Client: My target is a BolA family transcriptional regulator from a Pelagibacteraceae bacterium, and my binder is a nanobody.

Target sequence: MNLDNIKILLQDISQFEILEIIDNSAKHKGHTGVENSSTMLTHVELRILNKNNLNKIDIHRTIHKKLDSVFKFGLHSLEIKISNR

Starting nanobody: QVQLQESGGGLVQAGGSLRLSCAASGRTDSIGYMGWFRQAPGKEREFVTAIYTFGSRTNYADSVKGRFTISRDNAKNTAYLQMNSLKPEDTAVYYCAGLDYSRTFDPDKFEYWGQGTQVTVSS

Backbone model:
């Protein structure tokens, strides 16, 4: 599971825009005891543009539904940052 | 405000089953994870299980995998803990807990808590 898989899972979202998908897995290696596994996508940050003023809870729900399979493949952390500009 | 109320605790024989419920009220749409912790006398409170409230994603402590199942009824804002094959070491006060929708899953960051319900497993 890699960032391209996440992009594909999110590609049909029309309600808001995905500005950036960031792999933060390397920043947390020492914290979790995770070895140098390049196949382990454990920590992802999404940056979202909410230009349609959607409810933030609904944005979180939509993204979590789309990425449910990624959590099954080892994603531990999904951080969602929402901006309006 | 979020309020959590547990029910279903009691006395059960080893090998038996028990089902706990946790009803959420108040700003329930802000709850991302609901789950259960337990605390035995003289021990630290420990994570048991949690479920993401808008999906099927679950987390289990190793000690309960295969014996305990968490589920949720979103229409009732209620989480359930089905406890099967109970052992005396499962004896504890069980606390319902919740984690805000904006937070990543972390057992150390649960912020909403119920008052607890006693589960006692006799041999």
């Amino acid at each position: 599971m890699n960032l391209d898989n996440i992009k594909i899972l999110l590609q049909d979202i029309s309600q808001f825009e995905i500005l950036e998908i960031i792999d933060n897995s390397a920043k947390h290696k020492g914290h979790t005891g995770v070895e140098n596994s390049s196949t382990m996508l454990t920590h992802v940050e999404l940056r979202i543009l909410n230009k349609n003023n959607l409810n933030k809870i609904d944005i979180h729900r939509t993204i979590h539904k789309k990425l449910d399979s990624v959590f099954k493949f080892g994603l531990h952390s999904l951080e969602i940052k929402i901006s309006n500009r | 405000q979020v309020q959590l109320q547990e029910s279903g605790g009691g006395l059960v024989q080893a090998g038996g089953s028990l089902r706990l419920s946790c009803a959420a009220s108040g700003r329930t749409d802000s709850i991302g994870y609901m789950g259960w912790f337990r605390q035995a006398p003289g021990k630290e409170r420990e994570f048991v299980t949690a479920i993401y409230t808008f999906g099927s994603r679950t987390n289990y402590a190793d000690s309960v995998k295969g014996r305990f199942t968490i589920s949720r009824d979103n229409a009732k804002n209620t989480a359930y803990l089905q406890m099967n094959s109970l052992k005396p070491e499962d004896t504890a006060v069980y606390y319902c807990a919740g984690l805000d929708y904006s937070r990543t899953f972390d057992p150390d960051k649960f912020e909403y808590w119920g008052q607890g319900t006693q589960v006692t497993v006799s041999s």

What is the site like?

Consultant: It is a helical face of the target, running from Lys56 to Lys72, plus a neighboring loop and strand at His76, Ser77 and Leu78. The nanobody meets it mainly with CDR2 and CDR3. I number each chain sequentially, without an antibody scheme. All structures and outcomes here are computed, so real binding may differ.

Client: Is Y52N/Y101S beneficial, detrimental or neutral?

Consultant: Strongly detrimental, by prediction. In the parent sequence, our best design so far, CDR2's Tyr52 rests on the target's His64, while CDR3's Tyr101 covers its Lys56, Ile57 and His60. The mutant has no reliable pose, plausibly because small polar groups cannot replace two broad rings.

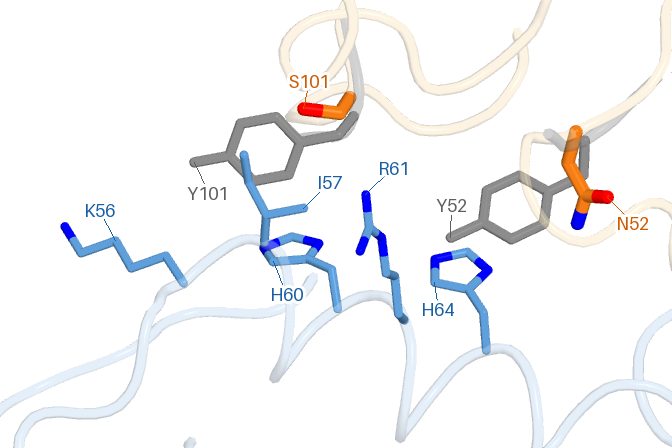
Y52N/Y101S overlaid on the parent pose, with old side chains gray, new ones orange and target residues, including Ile57, His60 and His64, blue. Here and below, any dashes link polar atoms that lie close in one sampled model; some don't hold up in repeat predictions, and the text doesn't count them.

Client: Would Y52P/R57I help or hurt the interaction?

Consultant: It is predicted to hurt badly. The binder's Arg57, in CDR2, hydrogen-bonds to the target's His64, forms a salt bridge with Asp68 and leans on Phe71. Isoleucine cannot supply those polar bonds, and proline removes the ring at 52 while constraining the backbone. Either could explain why no convincing complex emerges.

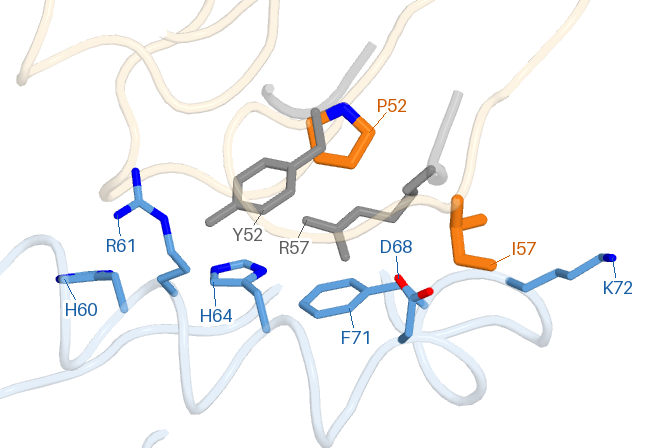
Y52P/R57I near the target's His64, Asp68 and Phe71.

Client: Suppose D29Y/S30G/Y52F were present. Would this be a poorer binder?

Consultant: No, it is expected to be about as good as before. In CDR1, Asp29 only grazes the target, whereas Tyr29 lies against its Ile57 and Arg61 and hydrogen-bonds to Asp58 and Arg61. Position 30 stays marginal, and Phe52 still meets the target's His64. The binder's Phe54 gains contacts and its Tyr101 loses one. The fuller interface brings no clear benefit, so we keep the parent sequence.

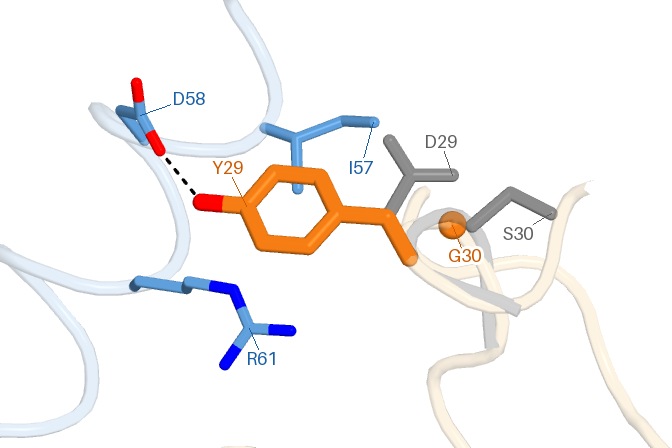
D29Y and S30G beside the target's Ile57, Asp58 and Arg61.

Client: Does S30R/Y52F/R57N reduce binding?

Consultant: Yes, predicted binding falls sharply, and the pose becomes uncertain. Phe52 was tolerated in the previous mutant, so I suspect the other mutations. Asn57 is short and cannot pair charges with the target's Asp68, while Arg30 brings positive charge near an already basic helix.

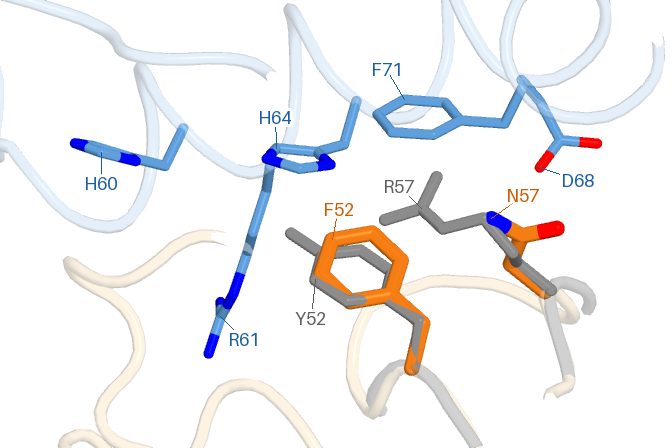
Y52F and R57N overlaid on the parent pose, near the target's His64, Asp68 and Phe71.

Client: What is the expected outcome of F54A?

Consultant: Probably diminished binding. Phe54, in CDR2, lies against the target's Arg61, and with alanine the model finds no dependable pose. A ring offers a broad surface to arginine's long side chain, which a methyl group presumably cannot match.

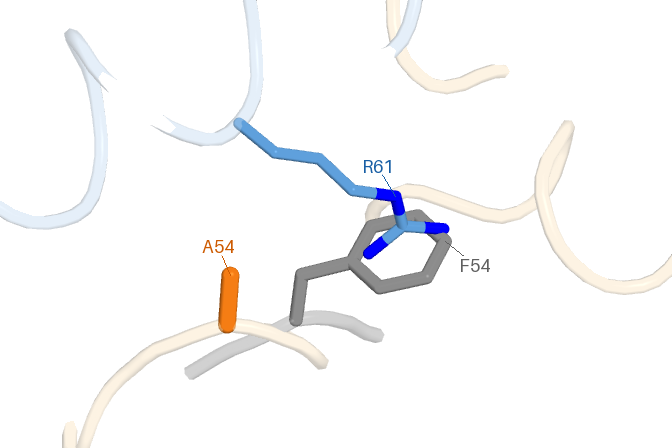
F54A beside the target's Arg61.

Client: How would you label S102F?

Consultant: Detrimental, according to the model. Ser102, in CDR3, only brushes the target's His60, and with phenylalanine the binder's placement is unclear. The ring may crowd the interface or disturb the loop, but that faint contact does not settle it.

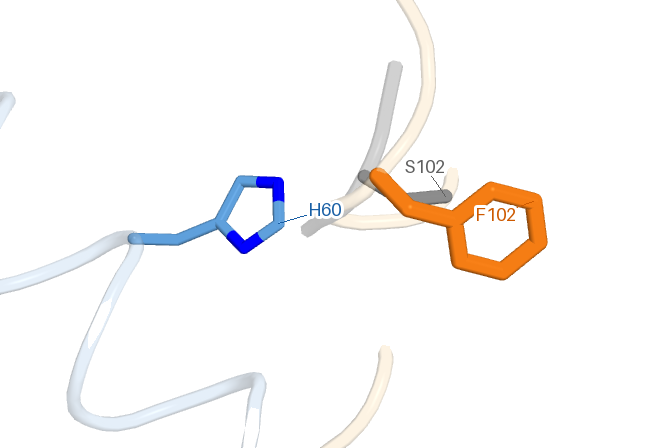
S102F beside the target's His60.

Client: Does D29G/R57K/T104N help or hurt?

Consultant: It is expected to hurt. The binder's Thr104, in CDR3, touches the target's Ser77 and hydrogen-bonds to the backbone of Leu78. Lys57 keeps arginine's charge but has fewer hydrogen-bond donors, and Gly29 may loosen CDR1. With three mutations and no trustworthy pose, I cannot assign the loss.

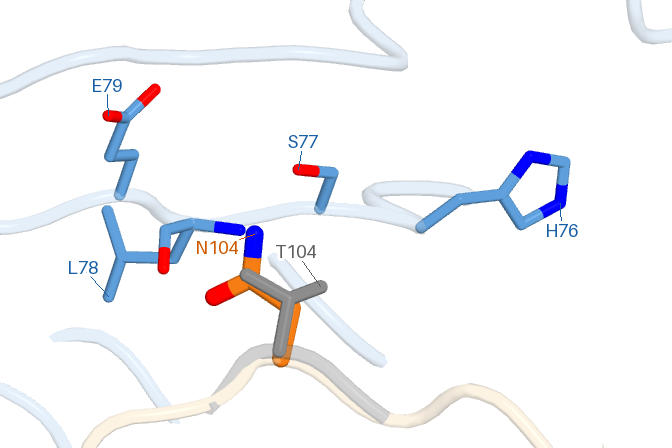
T104N overlaid on the parent pose, near the target's Ser77 and Leu78.

Client: Suppose only T104N were present. Would the binder be poorer?

Consultant: No, it is predicted to be better. Asn104 keeps the bond to the target's Leu78 backbone, adds one to Ser77 and nestles against both, although the binder's Tyr101 slips off the target's Lys56. An amide both donates and accepts hydrogen bonds, which probably suits this strand. That points to D29G or R57K in the previous loss. T104N joins the parent sequence.

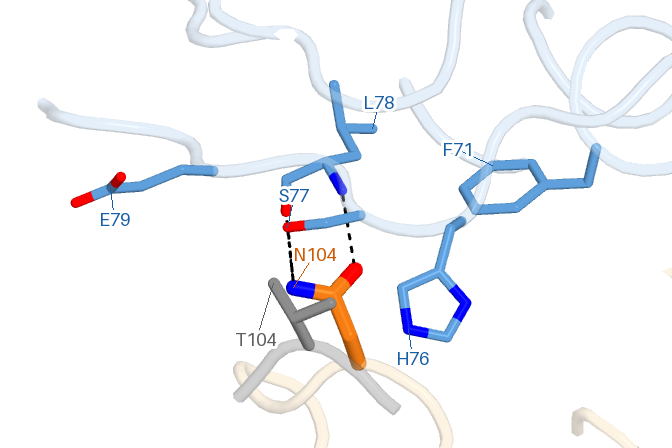
T104N against the target's Ser77 and Leu78.

Client: Does D29Q/F54Y reduce binding?

Consultant: Yes, in the prediction it does. In the current parent sequence, Asp29 makes a backbone hydrogen bond to the target's Arg61, whereas Gln29 merely skims the target's Ile57. Tyr54 sits on that arginine just as Phe54 does. The lost bond, or the lost negative charge near a basic helix, is the likelier cause.

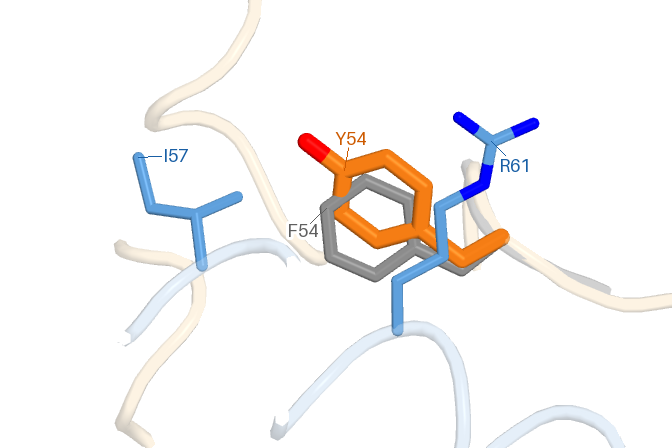
F54Y near the target's Ile57 and Arg61.

Client: What should I expect from Y52H/G55T?

Consultant: Probably improved binding. In CDR2, Gly55 hardly reaches the target's Asp68, but Thr55 settles against His64, Lys65 and Asp68. The binder's Phe54 also spreads onto the target's His60 and His64. His52 still touches that His64, though without Tyr52's hydrogen bond, and the binder's Ser56 loses its bond to Asp68. Fuller coverage of the helix may outweigh those losses, though neither mutation is isolated. Both enter the parent sequence.

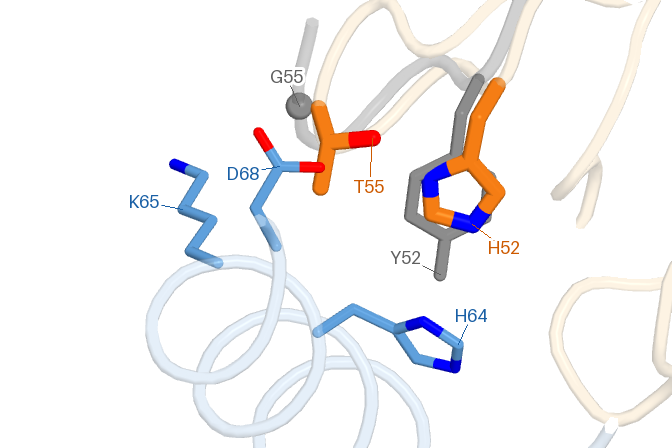
Y52H/G55T beside the target's His64, Lys65 and Asp68.

Client: Is F54S/T55S/S102G beneficial, detrimental or neutral?

Consultant: The model makes it highly detrimental, with no settled pose. All three side chains shrink. Ser54 gives up the ring covering the target's His60, Arg61 and His64, Ser55 loses threonine's methyl group, and Gly102 may make CDR3 floppier. Given F54A, the missing ring probably contributes.

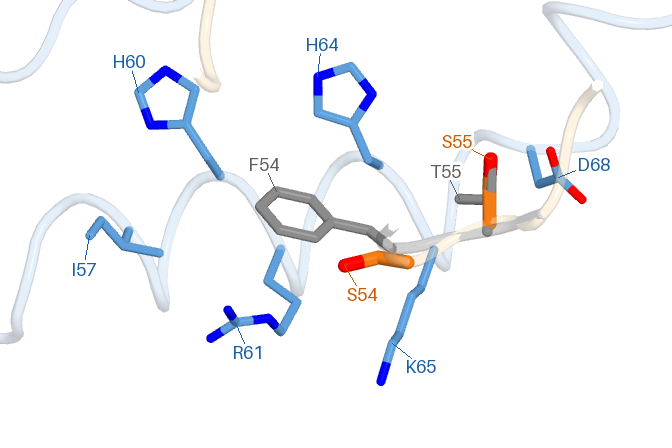
F54S and T55S overlaid on the parent pose, near the target's Arg61, His64 and Asp68.

Client: Would T55N/Y101R help or hurt?

Consultant: It should hurt considerably, going by the prediction, and the complex is poorly defined. Tyr101 covers the target's Ile57 and His60, and arginine would put a positive charge on that partly greasy patch, near Lys56 and Arg61. Asn55 also alters the binder's fit against the helix, so the blame may be shared.

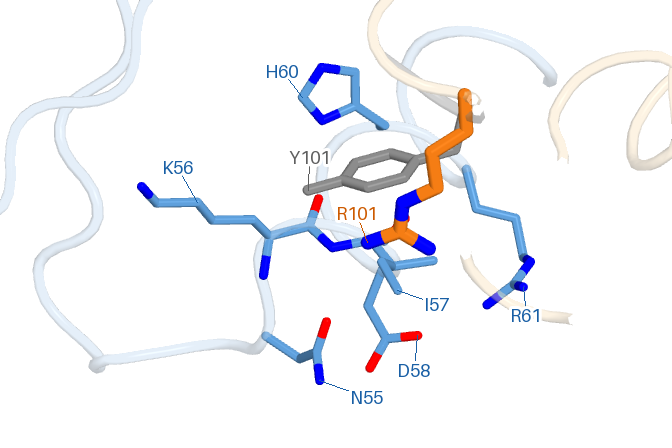
Y101R overlaid on the parent pose, near the target's Lys56, Ile57, His60 and Arg61.

Client: With F54Y/T55R/R57Q, would the binder become poorer?

Consultant: No, the model expects a better one. Arg55 hydrogen-bonds to the target's His64 and lies along Asp68 and Phe71, the same residues the binder's Arg57 engages in the parent sequence. Gln57 makes no salt bridge and scarcely reaches Phe71, so the arginine's job seems to move to 55. Tyr54 covers the target's Arg61, His64 and Lys65, leaving His60.

Elsewhere in the binder, Ser56 hydrogen-bonds to the target's Asp68, Asp29 meets its Ile57, and His52 leaves His64. The gain belongs to the three mutations together, and all are carried forward.

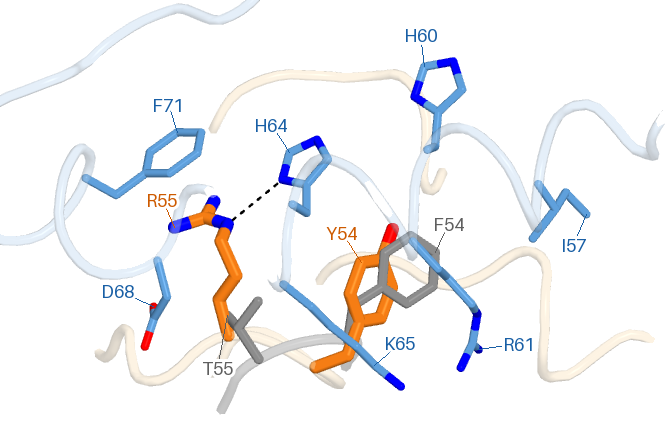
F54Y and T55R against the target's Arg61, His64, Lys65, Asp68 and Phe71.

Client: Does Y54Q/R55Y reduce binding?

Consultant: Yes, the predicted drop is large, with no credible pose. Gln54 removes the ring from the target's Arg61, His64 and Lys65. Tyr55 replaces a flexible, positive side chain beside the target's Asp68 with a stiff, neutral one. Moving the ring one position along apparently preserves neither role.

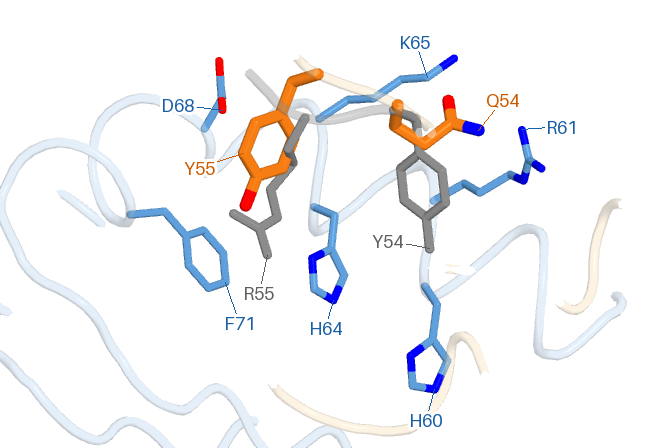
Y54Q/R55Y overlaid on the parent pose, near the target's Arg61, His64, Lys65 and Asp68.

Client: What is the likely outcome of T28I/N104W?

Consultant: Probably much weaker binding, as the model cannot place this mutant reliably. Thr28, in CDR1, has no consistent target contact, so suspicion falls on Trp104. Its bulky ring seems ill suited to reproducing asparagine's hydrogen bonds with the target's Ser77 and Leu78.

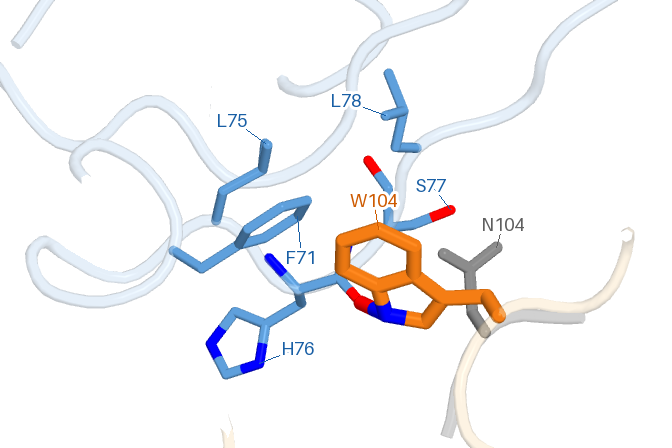
N104W near the target's Ser77 and Leu78.

Client: Which label fits R55G?

Consultant: Severely detrimental, as modelled. Gly55 loses the hydrogen bond to the target's His64 and the contact with Phe71, and only grazes Asp68. The binder's Tyr54 also comes off His64, and His52's return to it does not compensate. The starting design has glycine here too, but alongside Arg57. With Gln57, Arg55 appears to be what holds this part of the helix.

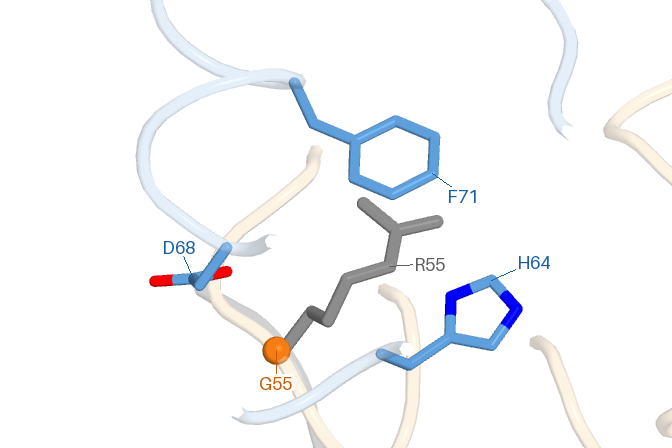
R55G near the target's His64, Asp68 and Phe71.

Client: Which design is best overall, and what does this target want?

Consultant: The best carries Y52H/F54Y/G55R/R57Q/T104N. It has a confidently modelled interface and is predicted to bind far better than the start.

Final sequence: QVQLQESGGGLVQAGGSLRLSCAASGRTDSIGYMGWFRQAPGKEREFVTAIHTYRSQTNYADSVKGRFTISRDNAKNTAYLQMNSLKPEDTAVYYCAGLDYSRNFDPDKFEYWGQGTQVTVSS

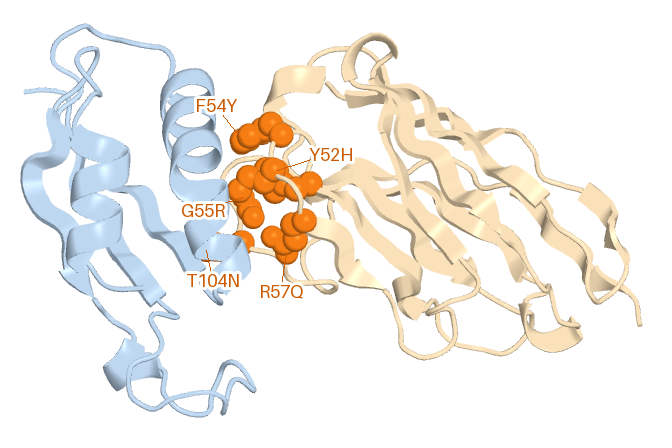
The final complex, with the target pale blue, the binder pale orange and side chains that differ from the start as orange spheres.

Consultant: The predictions favor a CDR2 that covers the helix, with an aromatic ring at binder position 54 over the target's Arg61, His64 and Lys65, and an arginine reaching His64, Asp68 and Phe71. The best design supplies that arginine from 55, while its Ser56 hydrogen-bonds to the target's Asp68 and Lys72.

In CDR3, they favor asparagine at 104 for the target's Ser77 and Leu78, and keeping Tyr101 on its Ile57 and His60, although that tyrosine is never changed alone. The binder's Asp29 adds a contact with the target's Ile57, and position 52 accepts tyrosine, phenylalanine or histidine in suitable combinations.

They argue against removing the ring at 54, leaving both 55 and 57 without arginine, or putting a bulky ring at 102 and probably 104. Extra contacts alone do not guarantee better predicted binding.